Minibinder substitutions against the DUF6482 family protein of Dongshaea marina

Target sequence: MQLSQFLNWADHGGHPPCYLMRCAEGLGYALEVEVHHHIEPVIDKKGTPYRFDSLDQAEHFLKKHGIHKAELILSLPYDEMVGEAIQQGEGQQTIPLQF

Starting binder sequence: SMEDLMYIAKEVEKAVPGVKVTVSDDEPFVIFRFEKEKDGYIYAALLFFENDEYQVILWRVGSDTSKIPKTKDIEEALSIIVKYLN

In silico complex, binder last:
């Protein structure tokens, strides 16, 4: 979803279901939204995922647009027992944020 | 700092009997998760350092509500977590 479309939805009394994905390699938190029962990234005009440098920055931005909750998505800890790689979707934790 | 986060986590382990501690170390981001079972519920806390503050996320597992206190004070962050989990 384009950022402009997301903001139009949020600013006109919509309640976009928001997710904040913690990115690897110090890339902060990516904004995602649920549309038609799937989660997709919010992207800028260049097609780049819209990201925040901190959780505070993300919360401040969302609050400015009337959004007071999101789900934080984190990877689970690596399983020590067999050295099994955590697969995407199996190792994710979802934490409710309210701000 | 990482050393300060580890200090807080070690002090939580001492102060909260039966706490489960896990860590997600994805440099430069480190998040500690604490879980304590109490009265049939699991209470959880996340601890990390971001934007020059210790940030703590507190919730009961299965609830849709949370609290997100922040502080620059190591001992305040420790007290917040211990009070919530005990």
């Amino acid at each position: 979803m384009q950022l402009s479309q997301f903001l139009n939805w949020a600013d006109h009394g919509g309640h976009p279901p928001c997710y904040l994905m913690r990115c690897a390699e110090g890339l902060g938190y990516a904004l995602e939204v649920e549309v038609h029962h799937h989660i997709e990234p919010v992207i800028d005009k260049k097609g780049t995922p819209y990201r925040f440098d901190s959780l505070d920055q993300a919360e401040h931005f969302l609050k400015k647009h009337g959004i007071h909750k999101a789900e934080l998505i984190l990877s689970l800890p690596y399983d020590e027992m067999v050295g099994e790689a955590i697969q995407q979707g199996e190792g994710q934790q979802t934490i409710p944020l309210q701000f | 700092s990482m050393e300060d986060l580890m200090y807080i986590a070690k002090e939580v382990e001492k102060a909260v009997p039966g706490v489960k501690v896990t860590v997600s170390d994805d440099e430069p981001f480190v998040i500690f998760r604490f879980e304590k079972e109490k009265d049939g519920y699991i209470y959880a806390a996340l601890l990390f350092f971001e934007n020059d503050e210790y940030q703590v996320i507190l919730w009961r597992v299965g609830s849709d509500t949370s609290k997100i206190p922040k502080t620059k004070d190591i001992e305040e962050a420790l007290s917040i977590i211990v009070k919530y989990l005990n």

All structures and outcomes below were computed predictions, with no experimental confirmation.

1. Glu50Met replaced a binder residue that hydrogen-bonded to target Tyr29 and the Leu55 backbone and lay against Ser54. The predicted verdict was strongly detrimental. No reliable complex emerged, probably because methionine cannot reproduce the carboxylate's hydrogen bonds.

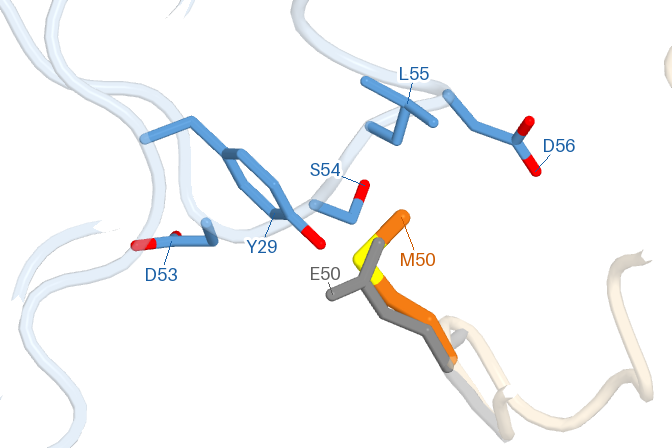
Glu50Met overlaid on the parent pose near target Tyr29, Ser54 and Leu55, with the old side chain gray, the new one orange and target residues blue. The close-ups each come from a single predicted structure, whose polar contacts are dashed; the description keeps to bonds found in a majority of the models.

2. Arg33Gln changed a binder strand residue that hydrogen-bonded to and lay along target Gln93. The candidate was expected to bind less tightly than the parent sequence. Gln33 kept the bond but not the packing, and binder Ile57 left target Leu97. The bond alone apparently did not suffice.

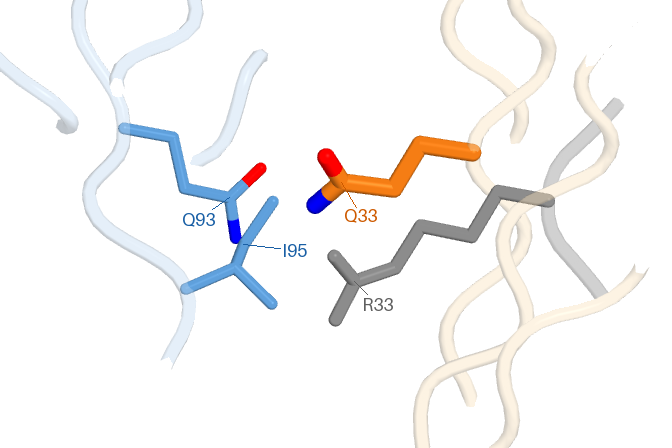
Arg33Gln with target Gln93 and Ile95.

3. Trp59Ile replaced the binder ring resting on target Ile95 and Pro96. In prediction, this was a major setback. The binder could not be placed with confidence, suggesting that this patch needed a broader surface than isoleucine offers.

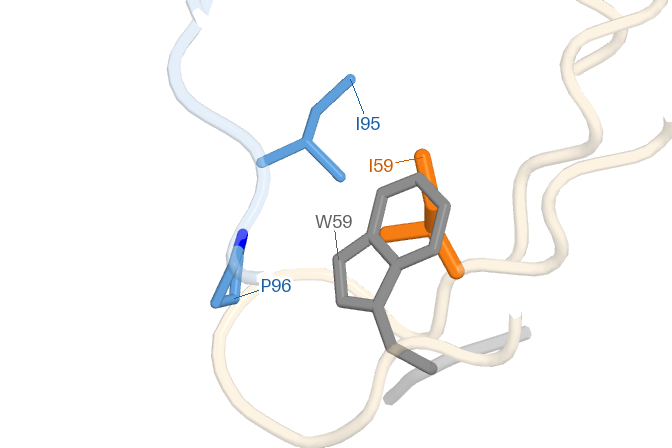
Trp59Ile with target Ile95 and Pro96.

4. Lys10Arg altered a position in the binder's first helix with no stable target contact. The candidate was predicted to bind more tightly and became the parent sequence. Arg10 made no lasting contact either, so any effect was presumably indirect. Binder Asp26 and Phe29 gained packing on target Leu76, and binder Leu46 on target Leu74.

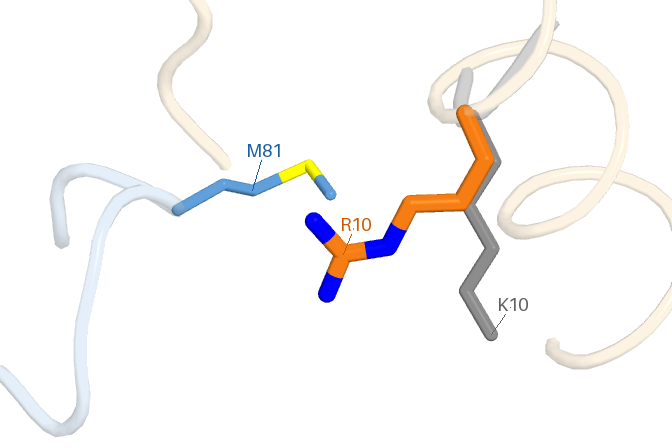
Lys10Arg near target Met81, with the old binder overlaid on the new pose.

5. Phe29Trp + Ile31Val + Ile57Val + Ser63Gln changed binder residues that touched, respectively, target Arg22 and Leu76, Leu74, Ile95 and Leu97, and (faintly) Pro96. Predicted affinity fell sharply. No dependable pose remained. Shortening two isoleucines may have thinned the hydrophobic contact, but no substitution was tested separately.

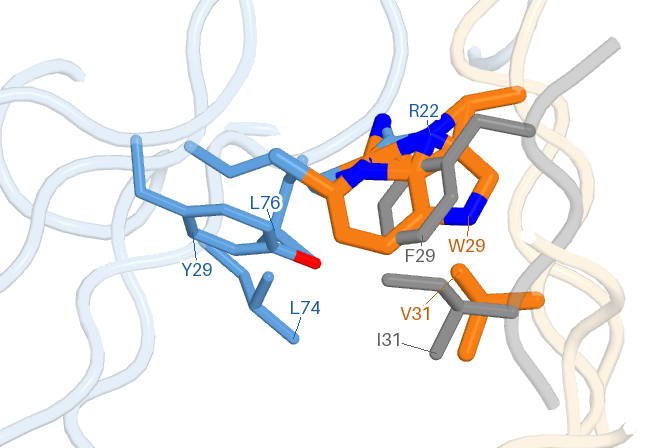
Phe29Trp + Ile31Val with target Arg22, Leu74 and Leu76.

6. Glu13Asp shortened a binder helix residue that grazed target Met81 and Val82. In silico, it lowered affinity. Asp13 had no regular contact, and binder Leu46 lost target Leu74. These small differences did not clearly explain the result.

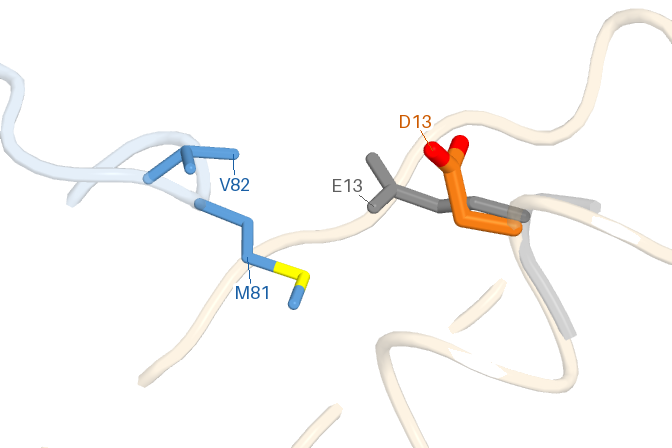
Glu13Asp with target Met81 and Val82.

7. Thr22Leu + Val23Ile + Asp26Glu + Glu50Asp came next. Binder Thr22 and Val23 lay along target Asp79 to Met81, and binder Asp26 touched target Ala24, Glu25 and Leu76. In this parent, binder Glu50 also formed a salt bridge with target Arg22. The set was predicted to be highly detrimental. Asp50 kept its hydrogen bonds but lost the bridge, while Glu26 only brushed target Ser75. The shorter reach of Asp50 and the lost loop contacts could both have mattered.

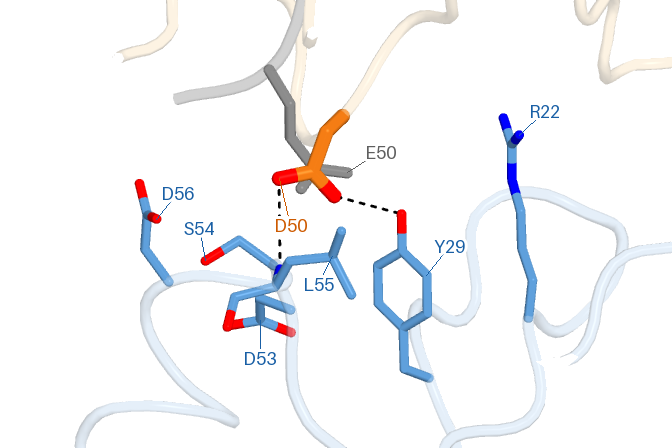
Glu50Asp with target Arg22, Tyr29, Ser54 and Leu55.

8. Arg10Leu + Glu13Leu + Phe29Pro + Arg33Lys combined two binder helix positions with little or no target contact, the ring on target Arg22 and Leu76, and the hydrogen bond to target Gln93. The candidate was expected to bind far less tightly. Lys33 kept that bond, but the pose shifted and binder Pro29 and Asp26 lost hold of the target. Removing the ring was a plausible, unisolated cause.

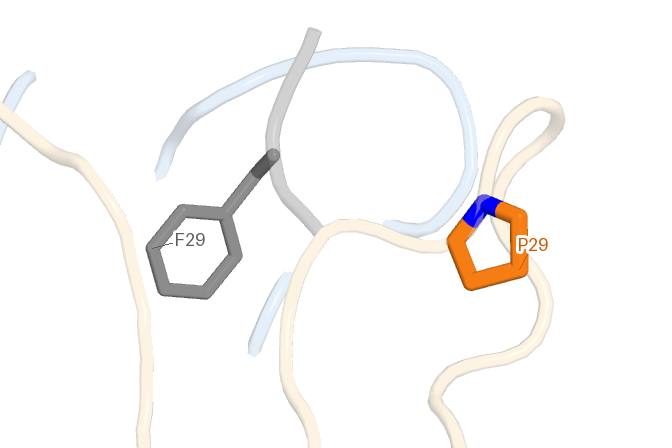
Phe29Pro, with the old binder overlaid on the new pose and no target residue close enough to draw.

9. Arg10Lys + Ser24Lys + Trp59Tyr + Thr65Val changed the binder's noncontacting Arg10 and residues touching, in order, target Leu76 and Pro77, Ile95 and Pro96, and Gln98. The computed result was a setback. Lys24 spread over target Ser75 to Pro77, but Tyr59 packed only on Ile95 and Val65 made just glancing contact. The smaller ring and the reversal of candidate 4 may each have contributed.

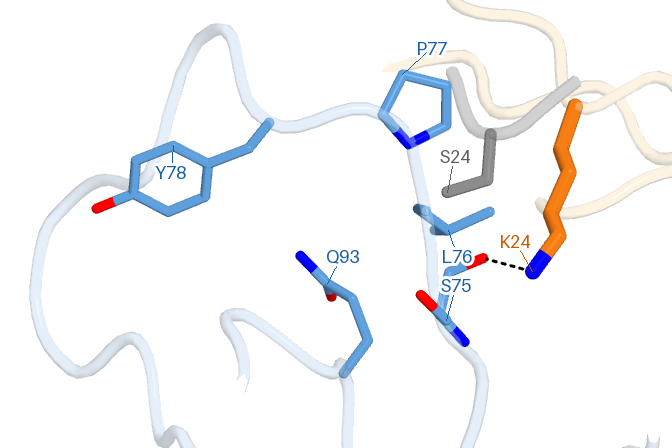
Ser24Lys with target Ser75, Leu76 and Pro77.

10. Lys70Arg changed a binder loop residue that formed salt bridges with Asp56 and Glu59 on a target helix. Binding was predicted to be tighter, and this became the parent sequence. Arg70 kept the same partners. Its broad guanidinium group may have engaged the two carboxylates better, although no added contact showed this.

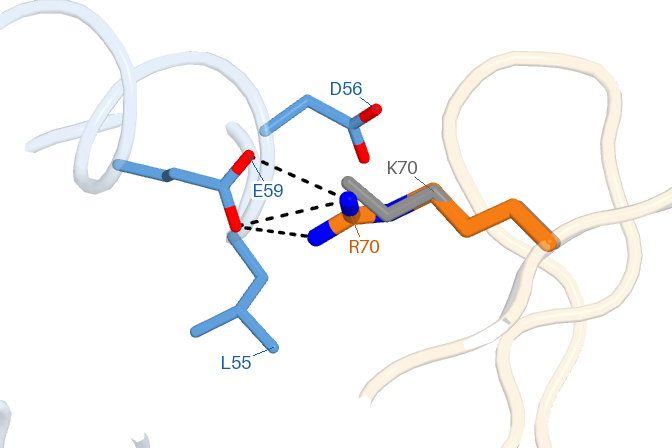
Lys70Arg with target Asp56 and Glu59.

11. Val23Ser + Phe29Ile + Leu46Phe + Phe48Tyr involved four binder contacts. Val23 paired with the target Asp79 backbone and touched Met81, Phe29 lay on target Arg22 and Leu76, Leu46 met target Ile95, and Phe48 skimmed target Tyr29 and Leu55. Modelled affinity dropped steeply. Phe46 added target Leu74 and Gln93, and Tyr48 hydrogen-bonded to target Tyr29. However, the pose moved, Ile29 lost target Leu76, and backbone pairing with target Asp79 and Met81 broke, which perhaps outweighed the gains.

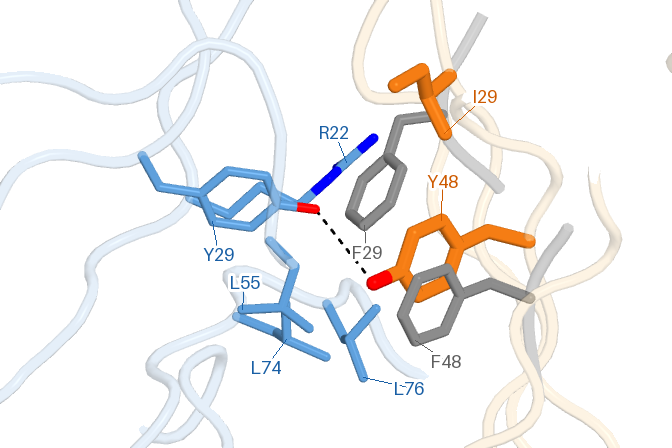
Phe29Ile + Phe48Tyr with target Arg22, Tyr29, Leu55 and Leu76.

12. Ser1Asp + Arg10Lys + Asn51Asp + Arg70Met changed two noncontacting binder residues, the Asn51 hydrogen bond to target Asp56, and the Arg70 bridges to target Asp56 and Glu59. In silico, affinity was greatly reduced. No credible pose resulted. Adding an acid and removing a positive charge beside this acidic helix probably worked against binding, though neither was isolated.

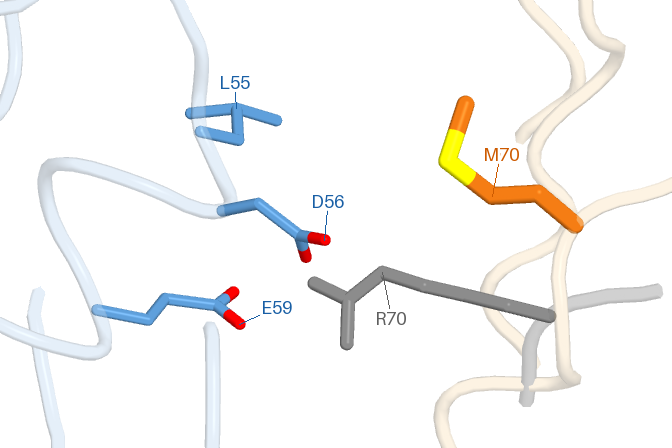
Arg70Met with target Asp56 and Glu59.

13. Pro28Tyr + Ile31His + Arg33Ile + Glu53Arg followed. Binder Pro28 had no consistent contact, Ile31 lay on target Leu74, Arg33 hydrogen-bonded to target Gln93, and Glu53 sat near the like-charged target Asp56. The set was predicted to be beneficial and became the parent sequence. Tyr28 covered target Glu25 and Gly26, and its backbone bonded to target Arg22. His31 kept Leu74, Ile33 gave up the Gln93 bond, and Arg53 formed a salt bridge with Asp56. Turning repulsion into attraction and adding loop packing were likely reasons, but credit could not be divided.

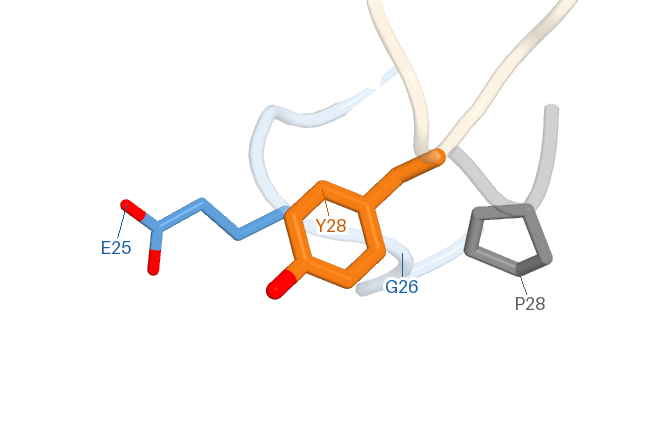
Pro28Tyr with target Glu25 and Gly26.

14. Glu13Leu + Tyr28Gly + Trp59Tyr + Arg70Lys changed the binder's by now noncontacting Glu13 and its contacts with the target's Glu25 loop, Ile95 and Pro96, and acidic helix. The candidate was expected to bind much less tightly. It docked differently: Gly28, Tyr59 and Lys70 held no stable contacts, while Leu13 grazed target Leu74, Gln93 and Ile95. Weakening three anchors together probably undid the pose.

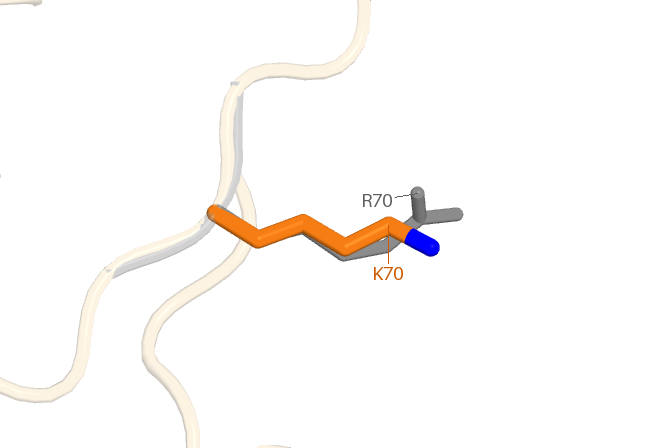
Arg70Lys, with the old binder overlaid on the new pose and no target residue within drawing range.

15. Ser66Glu replaced a binder loop residue that hydrogen-bonded to the backbone of target Pro96 and Gln98. This was a large predicted setback. Glu66 made no lasting contact, the pose shifted, and binder Arg53 lost its bridge to target Asp56. A long, charged side chain probably could not fit where a small hydroxyl had met the backbone.

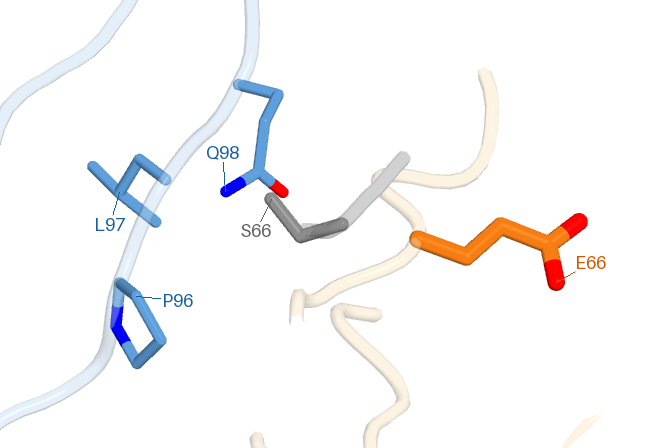
Ser66Glu with target Pro96, Leu97 and Gln98.

16. Tyr28Arg + Leu46Ala + Glu50Asp + Arg70Leu altered binder residues contacting, in turn, the target's Glu25 loop, Leu74 and Ile95, the site around Arg22 and Tyr29, and Asp56 and Glu59. Binding was predicted to be far looser. No trustworthy complex was obtained. Reduced hydrophobic packing, a shorter acid and a missing positive charge could all have contributed.

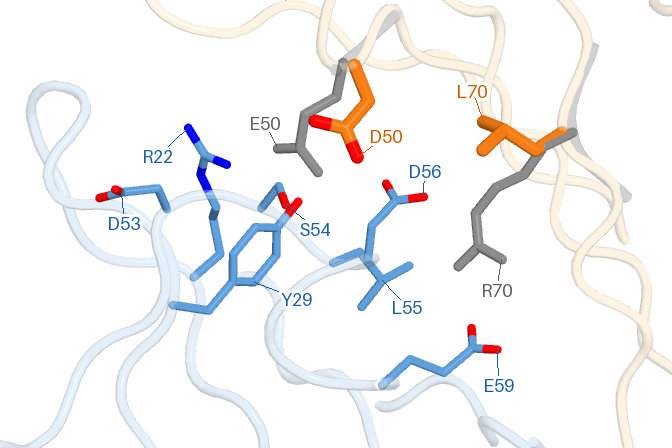
Glu50Asp + Arg70Leu overlaid on the parent pose, with target Arg22, Tyr29, Asp56 and Glu59.

The best design was candidate 13, carrying Lys10Arg + Pro28Tyr + Ile31His + Arg33Ile + Glu53Arg + Lys70Arg. Its interface was modelled with confidence, and its predicted binding was far better than the starting binder's.

Final binder sequence: SMEDLMYIAREVEKAVPGVKVTVSDDEYFVHFIFEKEKDGYIYAALLFFENDRYQVILWRVGSDTSKIPRTKDIEEALSIIVKYLN

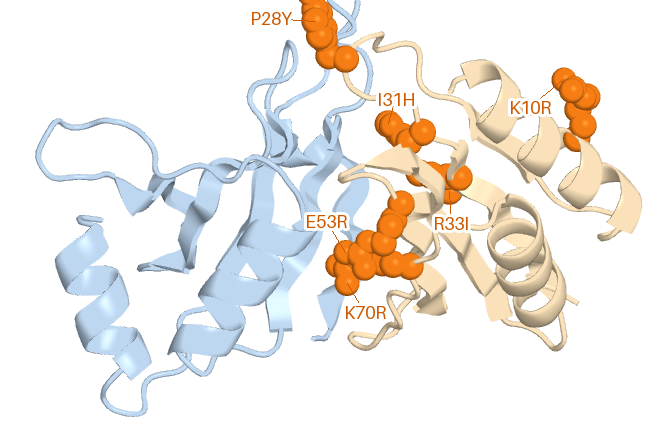
The final complex, with the target pale blue, the binder pale orange and side chains that differ from the start as orange spheres.

The predictions favored three binder anchors, each costly to replace on its own: glutamate at 50 for target Arg22, Tyr29 and the Leu55 backbone; tryptophan at 59 over target Ile95 and Pro96; and serine at 66 against the backbone of target Pro96 and Gln98. They also favored positive charge facing target Asp56 and Glu59, with arginine preferred to lysine at binder position 70. Arginine at binder position 10 helped without a steady contact.

Support was less direct for binder Arg53 beside target Asp56, aromatic rings at binder 28 and 29 near target Arg22 and the Glu25 loop, and hydrophobic side chains at binder 46 and 57 on target Leu74, Ile95 and Leu97, since these were varied only in combinations. The hydrogen bond to target Gln93 appeared dispensable. Candidates fared poorly in prediction when they removed or shortened the acid at 50, shrank the side chain at 59, put a long acid at 66, or dropped the positive charge facing the target's acidic helix.